Client: The target is a bacterial pyridoxamine 5'-phosphate oxidase family protein.

Target sequence: MVELSTGECWRRLGEARIGRLAIATDHGAEVFPVNHLVRDGSVVLRSAPGTKLLELARHPDVAFEVDGRRGRRTWSVVLRGRAERMDSDIDIAESGVRGLRTDHPGEKFNYVRIRPDEVSGRRFDG

Starting minibinder: GIYIEDNGDYYRLTFEYQLKKKFKDYKKLNKYLDKLQKYIKKKFKVKVEFPNRIITDEGEAFVWADVYDKKKAKKIEKYIDKKVKKFFEKQ

In silico complex, binder last:
Amino acid sequence: MVELSTGECWRRLGEARIGRLAIATDHGAEVFPVNHLVRDGSVVLRSAPGTKLLELARHPDVAFEVDGRRGRRTWSVVLRGRAERMDSDIDIAESGVRGLRTDHPGEKFNYVRIRPDEVSGRRFDG
Amino acid sequence: GIYIEDNGDYYRLTFEYQLKKKFKDYKKLNKYLDKLQKYIKKKFKVKVEFPNRIITDEGEAFVWADVYDKKKAKKIEKYIDKKVKKFFEKQ
Repeated sequence: MVELSTGECWRRLGEARIGRLAIATDHGAEVFPVNHLVRDGSVVLRSAPGTKLLELARHPDVAFEVDGRRGRRTWSVVLRGRAERMDSDIDIAESGVRGLRTDHPGEKFNYVRIRPDEVSGRRFDG
Repeated sequence: GIYIEDNGDYYRLTFEYQLKKKFKDYKKLNKYLDKLQKYIKKKFKVKVEFPNRIITDEGEAFVWADVYDKKKAKKIEKYIDKKVKKFFEKQ
């Protein structure tokens, strides 16, 4: 097991195809798969329709996790940070997040920015 | 520097540069990359996008694009190598 440098963590965050947002709720933790990208020093994501995001106002401390495999090696990165809902059309457009692919054209998505507090990652040889 | 990797269905073009200033300037980076995407599409008739754009706290820039038109990927790399190097060296 090898710890990843901060730069490697950010590279892995950007390269991963699927990420998972973990939030606290009044009835426990919940985890959502989300589409994401890394831009402007943060993670910007689009939640699936119906995702319960009202809890972010009450519980803005979140975790975002990606993992993957490259050959026989697996890796995992966890970013911890503060999440806020994006409600400015200009900010959403400048983030590039609307360009993420969707299976639900025409749906109104929620867009979230995670400002990082800490990022860590590990690599495991198979 | 710039390098190209074969990922099967596509080539990945990666730009890794240490910036001269310990200064994150995403506004300049984003404006340049948006313009570069337009130039590549006009010249090669291939849509190439840079969705993820990273500048680390240590001032290293990481930017990549996946080029699915593998026949044109090496020509695209050569075209932008000079342009991208010039941009990052001024930062």

Consultant: Every structure and binding outcome here is a prediction, with no experimental measurement behind it.

Client: Binder I4, in the first strand, has no lasting contact with the target. What is the predicted effect of I4V?

Consultant: Predicted binding improves greatly, and this mutant becomes the parent sequence. V4 makes no contact either, but binder T14 now meets target R11 and hydrogen-bonds to E15, while binder I54 reaches target G41. The smaller side chain may let the sheet settle differently.

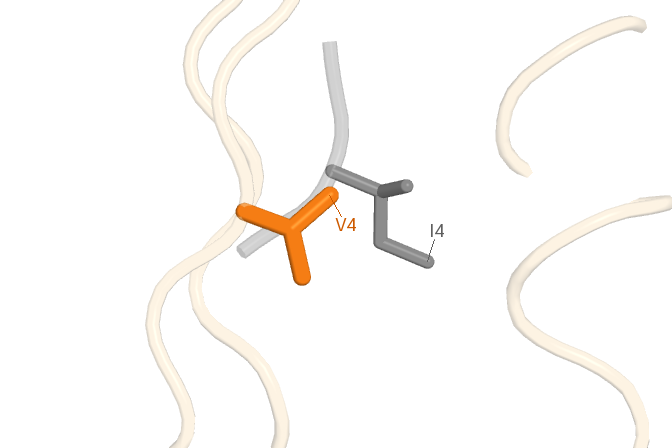
I4V, with the old binder overlaid on the new pose and no target residue near enough to draw; close-ups show old side chains gray, new ones orange and target residues blue. In every panel, a dashed line is a polar contact in that particular model; the text goes by what most predictions agree on, which may be fewer bonds.

Client: Binder N7, in a loop, also lacks a steady contact. Is N7Y predicted to improve on the parent sequence?

Consultant: No, it is a step backward. The tyrosine finds no partner, and binder Y3 and T14 lose contact with target R11, T14 also giving up its bond to E15. The cost appears indirect.

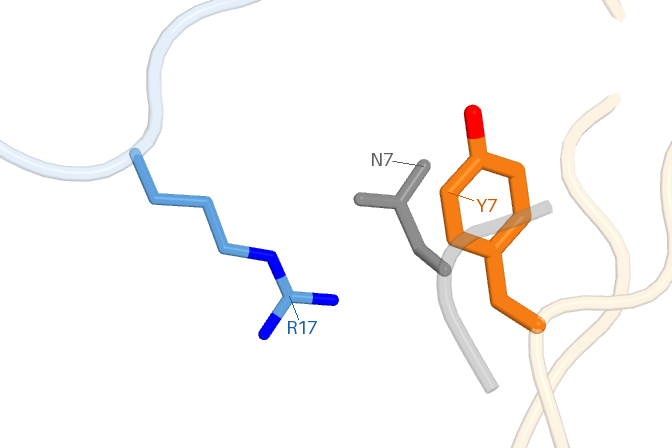
N7Y, with target R17.

Client: Binder N52, in the third strand, hydrogen-bonds to the backbone of target G14 and V38 and touches G14 and L37. What does N52M do to affinity?

Consultant: It sharply reduces predicted affinity, leaving no reliable bound arrangement. Methionine is longer and cannot donate those hydrogen bonds, which probably suits it poorly to a site lined with backbone.

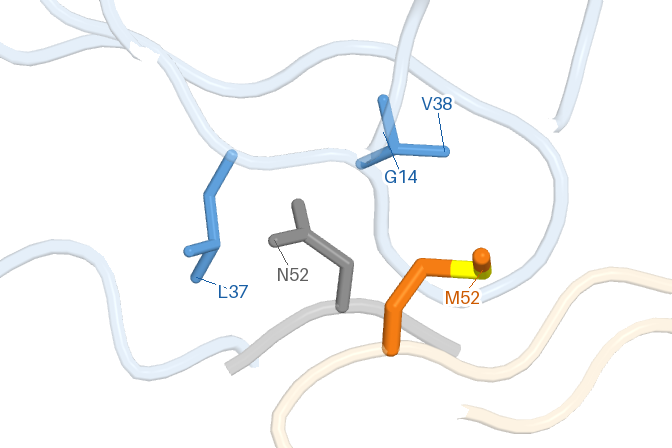
N52M, with target G14, L37 and V38.

Client: Characterise K27N, at a first-helix binder position with no regular target contact.

Consultant: Predicted binding suffers. N27 does not engage the target either. Binder Y68 gains contact with target R101, while binder T14 leaves target R11, but these shifts offer no clear explanation.

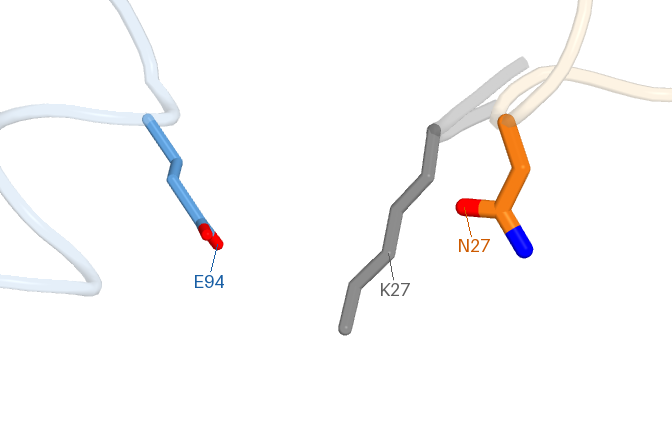
K27N, with target E94.

Client: Binder T56, in the third strand, rests against target W10. Would T56E be an improvement?

Consultant: No, a large predicted step backward. E56 touches target G7 instead, binder Y26 and I54 lose their hold on target G41, and binder Y3 leaves target R11. A longer, charged side chain probably fits badly beside the tryptophan.

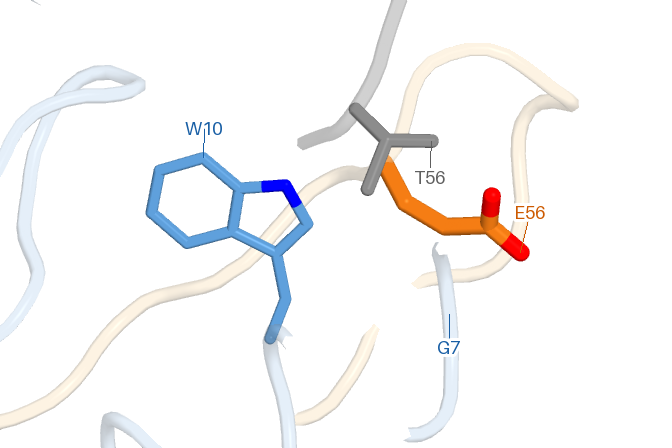
T56E, with target G7 and W10.

Client: Binder F50, in a loop, hydrogen-bonds through its backbone to target R39. How does F50S affect affinity?

Consultant: Predicted affinity drops steeply, and the complex cannot be placed with confidence. Serine could make the same backbone bond, so the ring may matter for holding the binder's loop in shape.

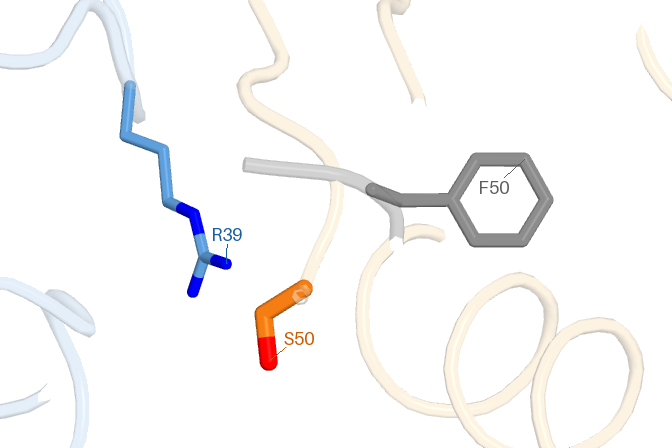
F50S overlaid on the earlier design's pose, with target R39.

Client: Binder N52 bonds to the backbone of target G14 and V38, beside L37. Characterise the effect of N52S.

Consultant: Favourable: predicted binding improves, and this becomes the parent sequence. S52 keeps the V38 bond and nestles against that residue, giving up G14 and L37. Binder Y3 moves from target R11 to R70, while binder T14 loses R11 and Y26 its bond to G41. A small hydrogen-bond donor seems to fit best here, even with fewer partners.

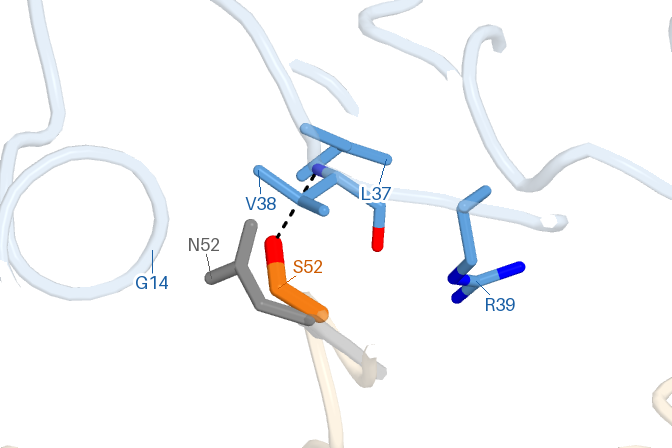
N52S, with target G14, L37, V38 and R39.

Client: Binder Y3 touches target E15 and bonds to R70, binder N7 now bonds to target R17, and binder R53 pairs backbones with target V38 while lying against positively charged R39. Does Y3D+N7D+R53Y beat the parent sequence?

Consultant: No, it is predicted to be far worse. Y53 keeps the pairing and hydrogen-bonds to R39, but D3 puts negative charge near E15, and D7 loses R17. Binder R12 and N30 also lose their bonds to target E15 and D40. Repulsion at D3 may contribute, though no single change can be blamed.

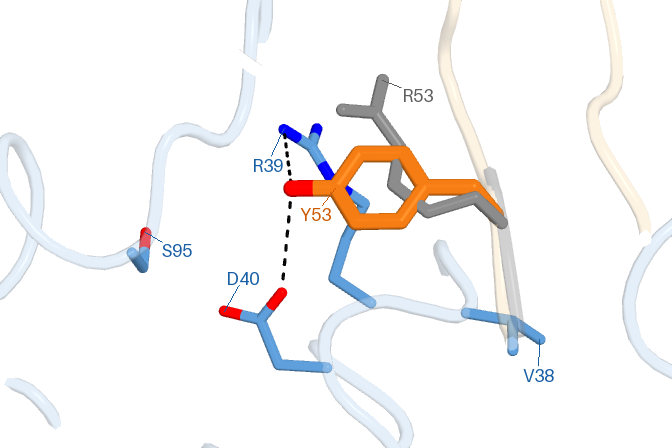
R53Y, with target V38, R39, D40 and S95.

Client: What does Y3F do to affinity, given that binder Y3 contacts target E15 and R70?

Consultant: It leaves predicted affinity about the same, so the parent sequence stays. F3 lacks the hydrogen-bonding hydroxyl and keeps no steady contact, suggesting that the tyrosine's interactions contribute little.

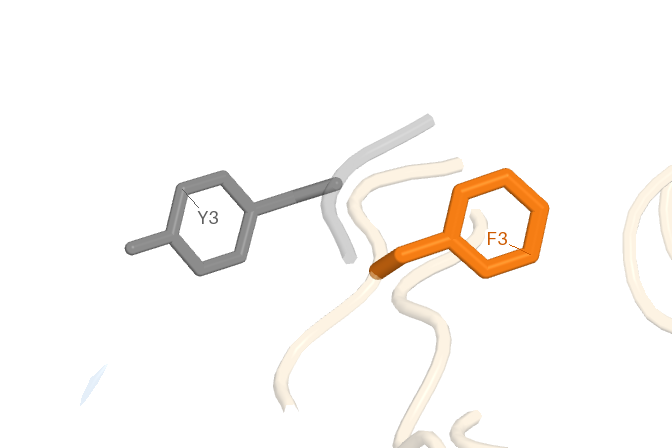
Y3F, with the old binder overlaid on the new pose and no target residue near enough to draw.

Client: Binder P51, in the loop before the third strand, bonds through its backbone to target R39. Characterise P51Q.

Consultant: Strongly unfavourable for predicted binding. The backbone bond survives, and binder S52 and W64 gain bonds to target G14, but binder Y3 and N7 lose target R70 and R17. Proline's rigidity may be what sets this loop's geometry.

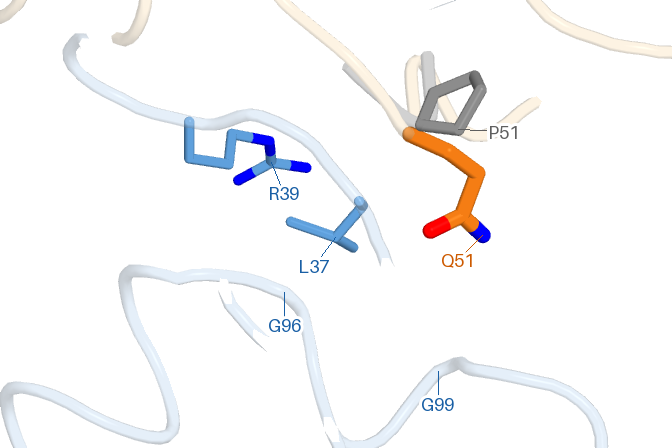
P51Q, with target L37, R39, G96 and G99.

Client: Binder Y3 contacts target E15 and R70, loop residue K22 has no steady partner, and fourth-strand W64 covers target W10, R11, G14 and E15. Is Y3A+K22P+W64F an improvement?

Consultant: Yes, a predicted improvement, and it becomes the parent sequence. A3 only grazes R11 and E15, P22 makes no contact, and F64 retains all but W10. Binder T14 regains target R11, while binder E16 loses its salt bridge there and T56 leaves target W10. The smaller ring may fit the helix better, or proline may stiffen its loop, but the credit cannot be divided.

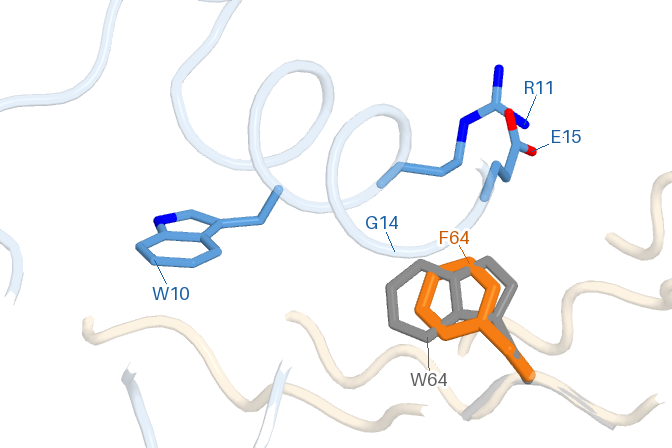
W64F, with target W10, R11, G14 and E15.

Client: Binder loop residue D9 has no steady partner, P51 bonds to target R39, and fourth-strand F62 lies against target G7 and R11. What does D9S+P51K+F62D do to affinity?

Consultant: It greatly reduces predicted affinity. S9 stays unengaged, K51 trades R39 for L37, and D62 forms a salt bridge with R11 but leaves G7. Binder T14, N30 and I54 lose target R11, D40 and G41, respectively. Removing proline was already costly alone, so the part played by D62 is uncertain.

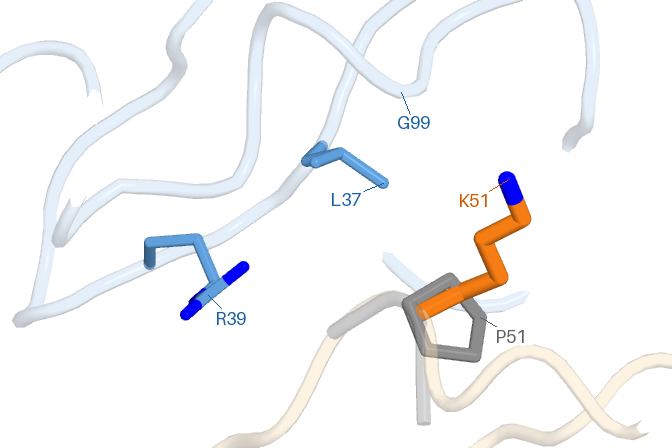
P51K, with target L37, R39 and G99.

Client: Binder E5, in the first strand, only brushes target E15. Characterise E5H.

Consultant: Neutral: predicted binding is essentially unaltered, and the parent sequence stays. H5 has no lasting contact, though binder R12 gains a bond to the backbone of target G14. Position 5 seems too peripheral for its charge to matter much.

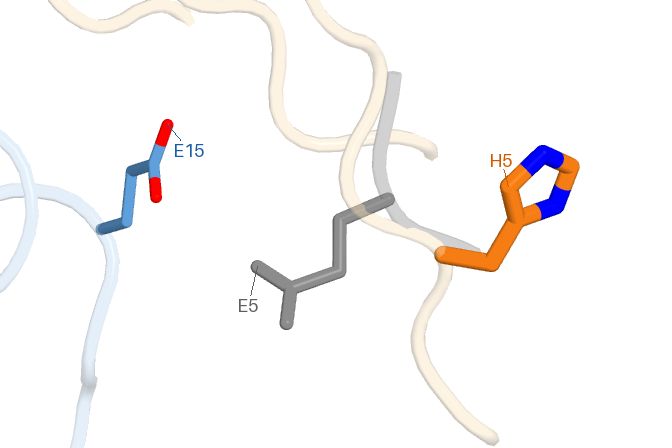
E5H, with target E15.

Client: Binder Y68, in a loop, just reaches target R101. Does Y68W improve on the parent sequence?

Consultant: No, the two are predicted to be roughly equal, so it is not kept. The larger ring does lie against R101, but extra contact at this edge apparently adds little.

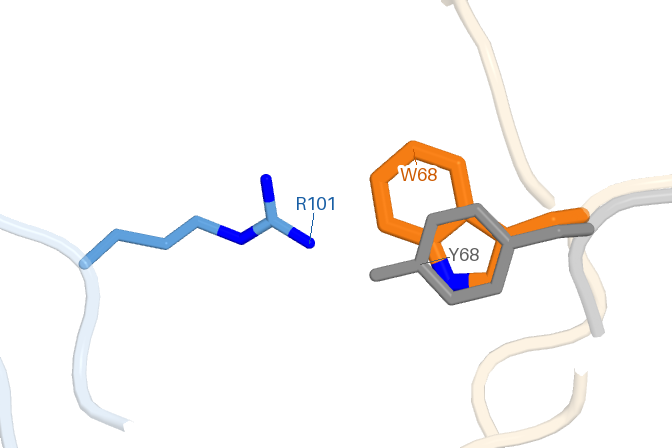
Y68W, with target R101.

Client: Binder E5 skims target E15, D9 has no steady partner, and S52 bonds to the backbone of target V38. How does E5S+D9Y+S52Q affect affinity?

Consultant: Predicted affinity falls sharply. S5 and Y9 are unengaged, while Q52 bonds to G14 and V38 and touches L37. Binder E16 and R53 gain links to target R11 and D40, but binder R12 loses its bond to E15 and contact with R17, and F50 its bond to R39. Crowding at position 52 would fit the earlier mutants, though this one does not isolate it.

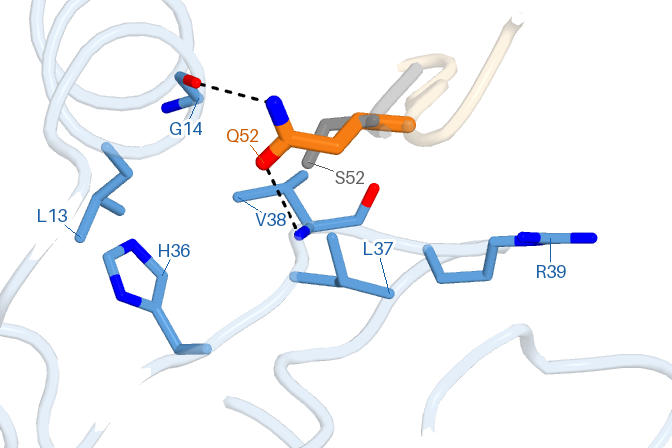
S52Q, with target L13, G14, H36, L37, V38 and R39.

Client: Binder R12, in the second strand, bonds to the backbone of target E15 and lies along E15 and R17. Characterise R12I.

Consultant: Predicted binding suffers badly. I12 hardly reaches E15. A short, branched hydrocarbon probably cannot replace arginine's reach and hydrogen bonding.

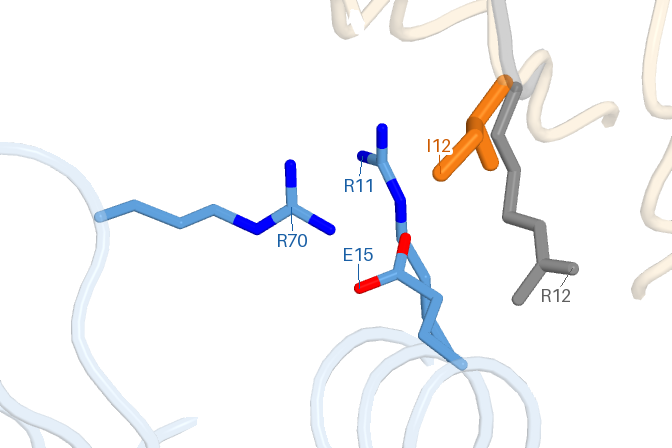
R12I, with the old binder overlaid on the new pose and target R11, E15 and R70 drawn.

Client: Which design is best overall?

Consultant: The one carrying Y3A+I4V+K22P+N52S+W64F. It is predicted to bind far better than the start, with a confidently modelled interface.

Final sequence: GIAVEDNGDYYRLTFEYQLKKPFKDYKKLNKYLDKLQKYIKKKFKVKVEFPSRIITDEGEAFVFADVYDKKKAKKIEKYIDKKVKKFFEKQ

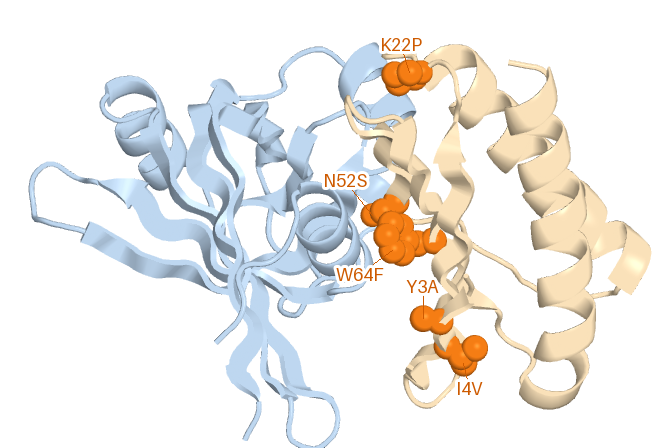
The final complex, with the target pale blue, the binder pale orange and side chains that differ from the start as orange spheres.

Client: What does this target want from a binder?

Consultant: The predictions favor a strand laid along target V38 and R39. Binder F50 and P51 offer their backbones to R39 and appear to need an aromatic ring and a rigid proline, respectively. Position 52 does best with a small hydrogen-bond donor, R53 pairs backbones with V38, and hydrophobic I54 covers W10, V38 and G41. Binder Y26 and N30 meet target D40 alongside.

Against the target helix spanning G7 to E15, the best design places binder F62, F64 and T14, though these were not changed individually. Binder R12 supplies a long donor to the E15 backbone, while N7 and Y10 bond to target R17. Valine is favored over isoleucine at binder position 4, despite making no contact.

The predictions argue against long side chains at 52, glutamate at 56, tyrosine at 7, asparagine at 27, and giving up F50, P51 or R12. Positions 3, 5 and 68 tolerate some change, and adding contacts does not by itself raise predicted affinity.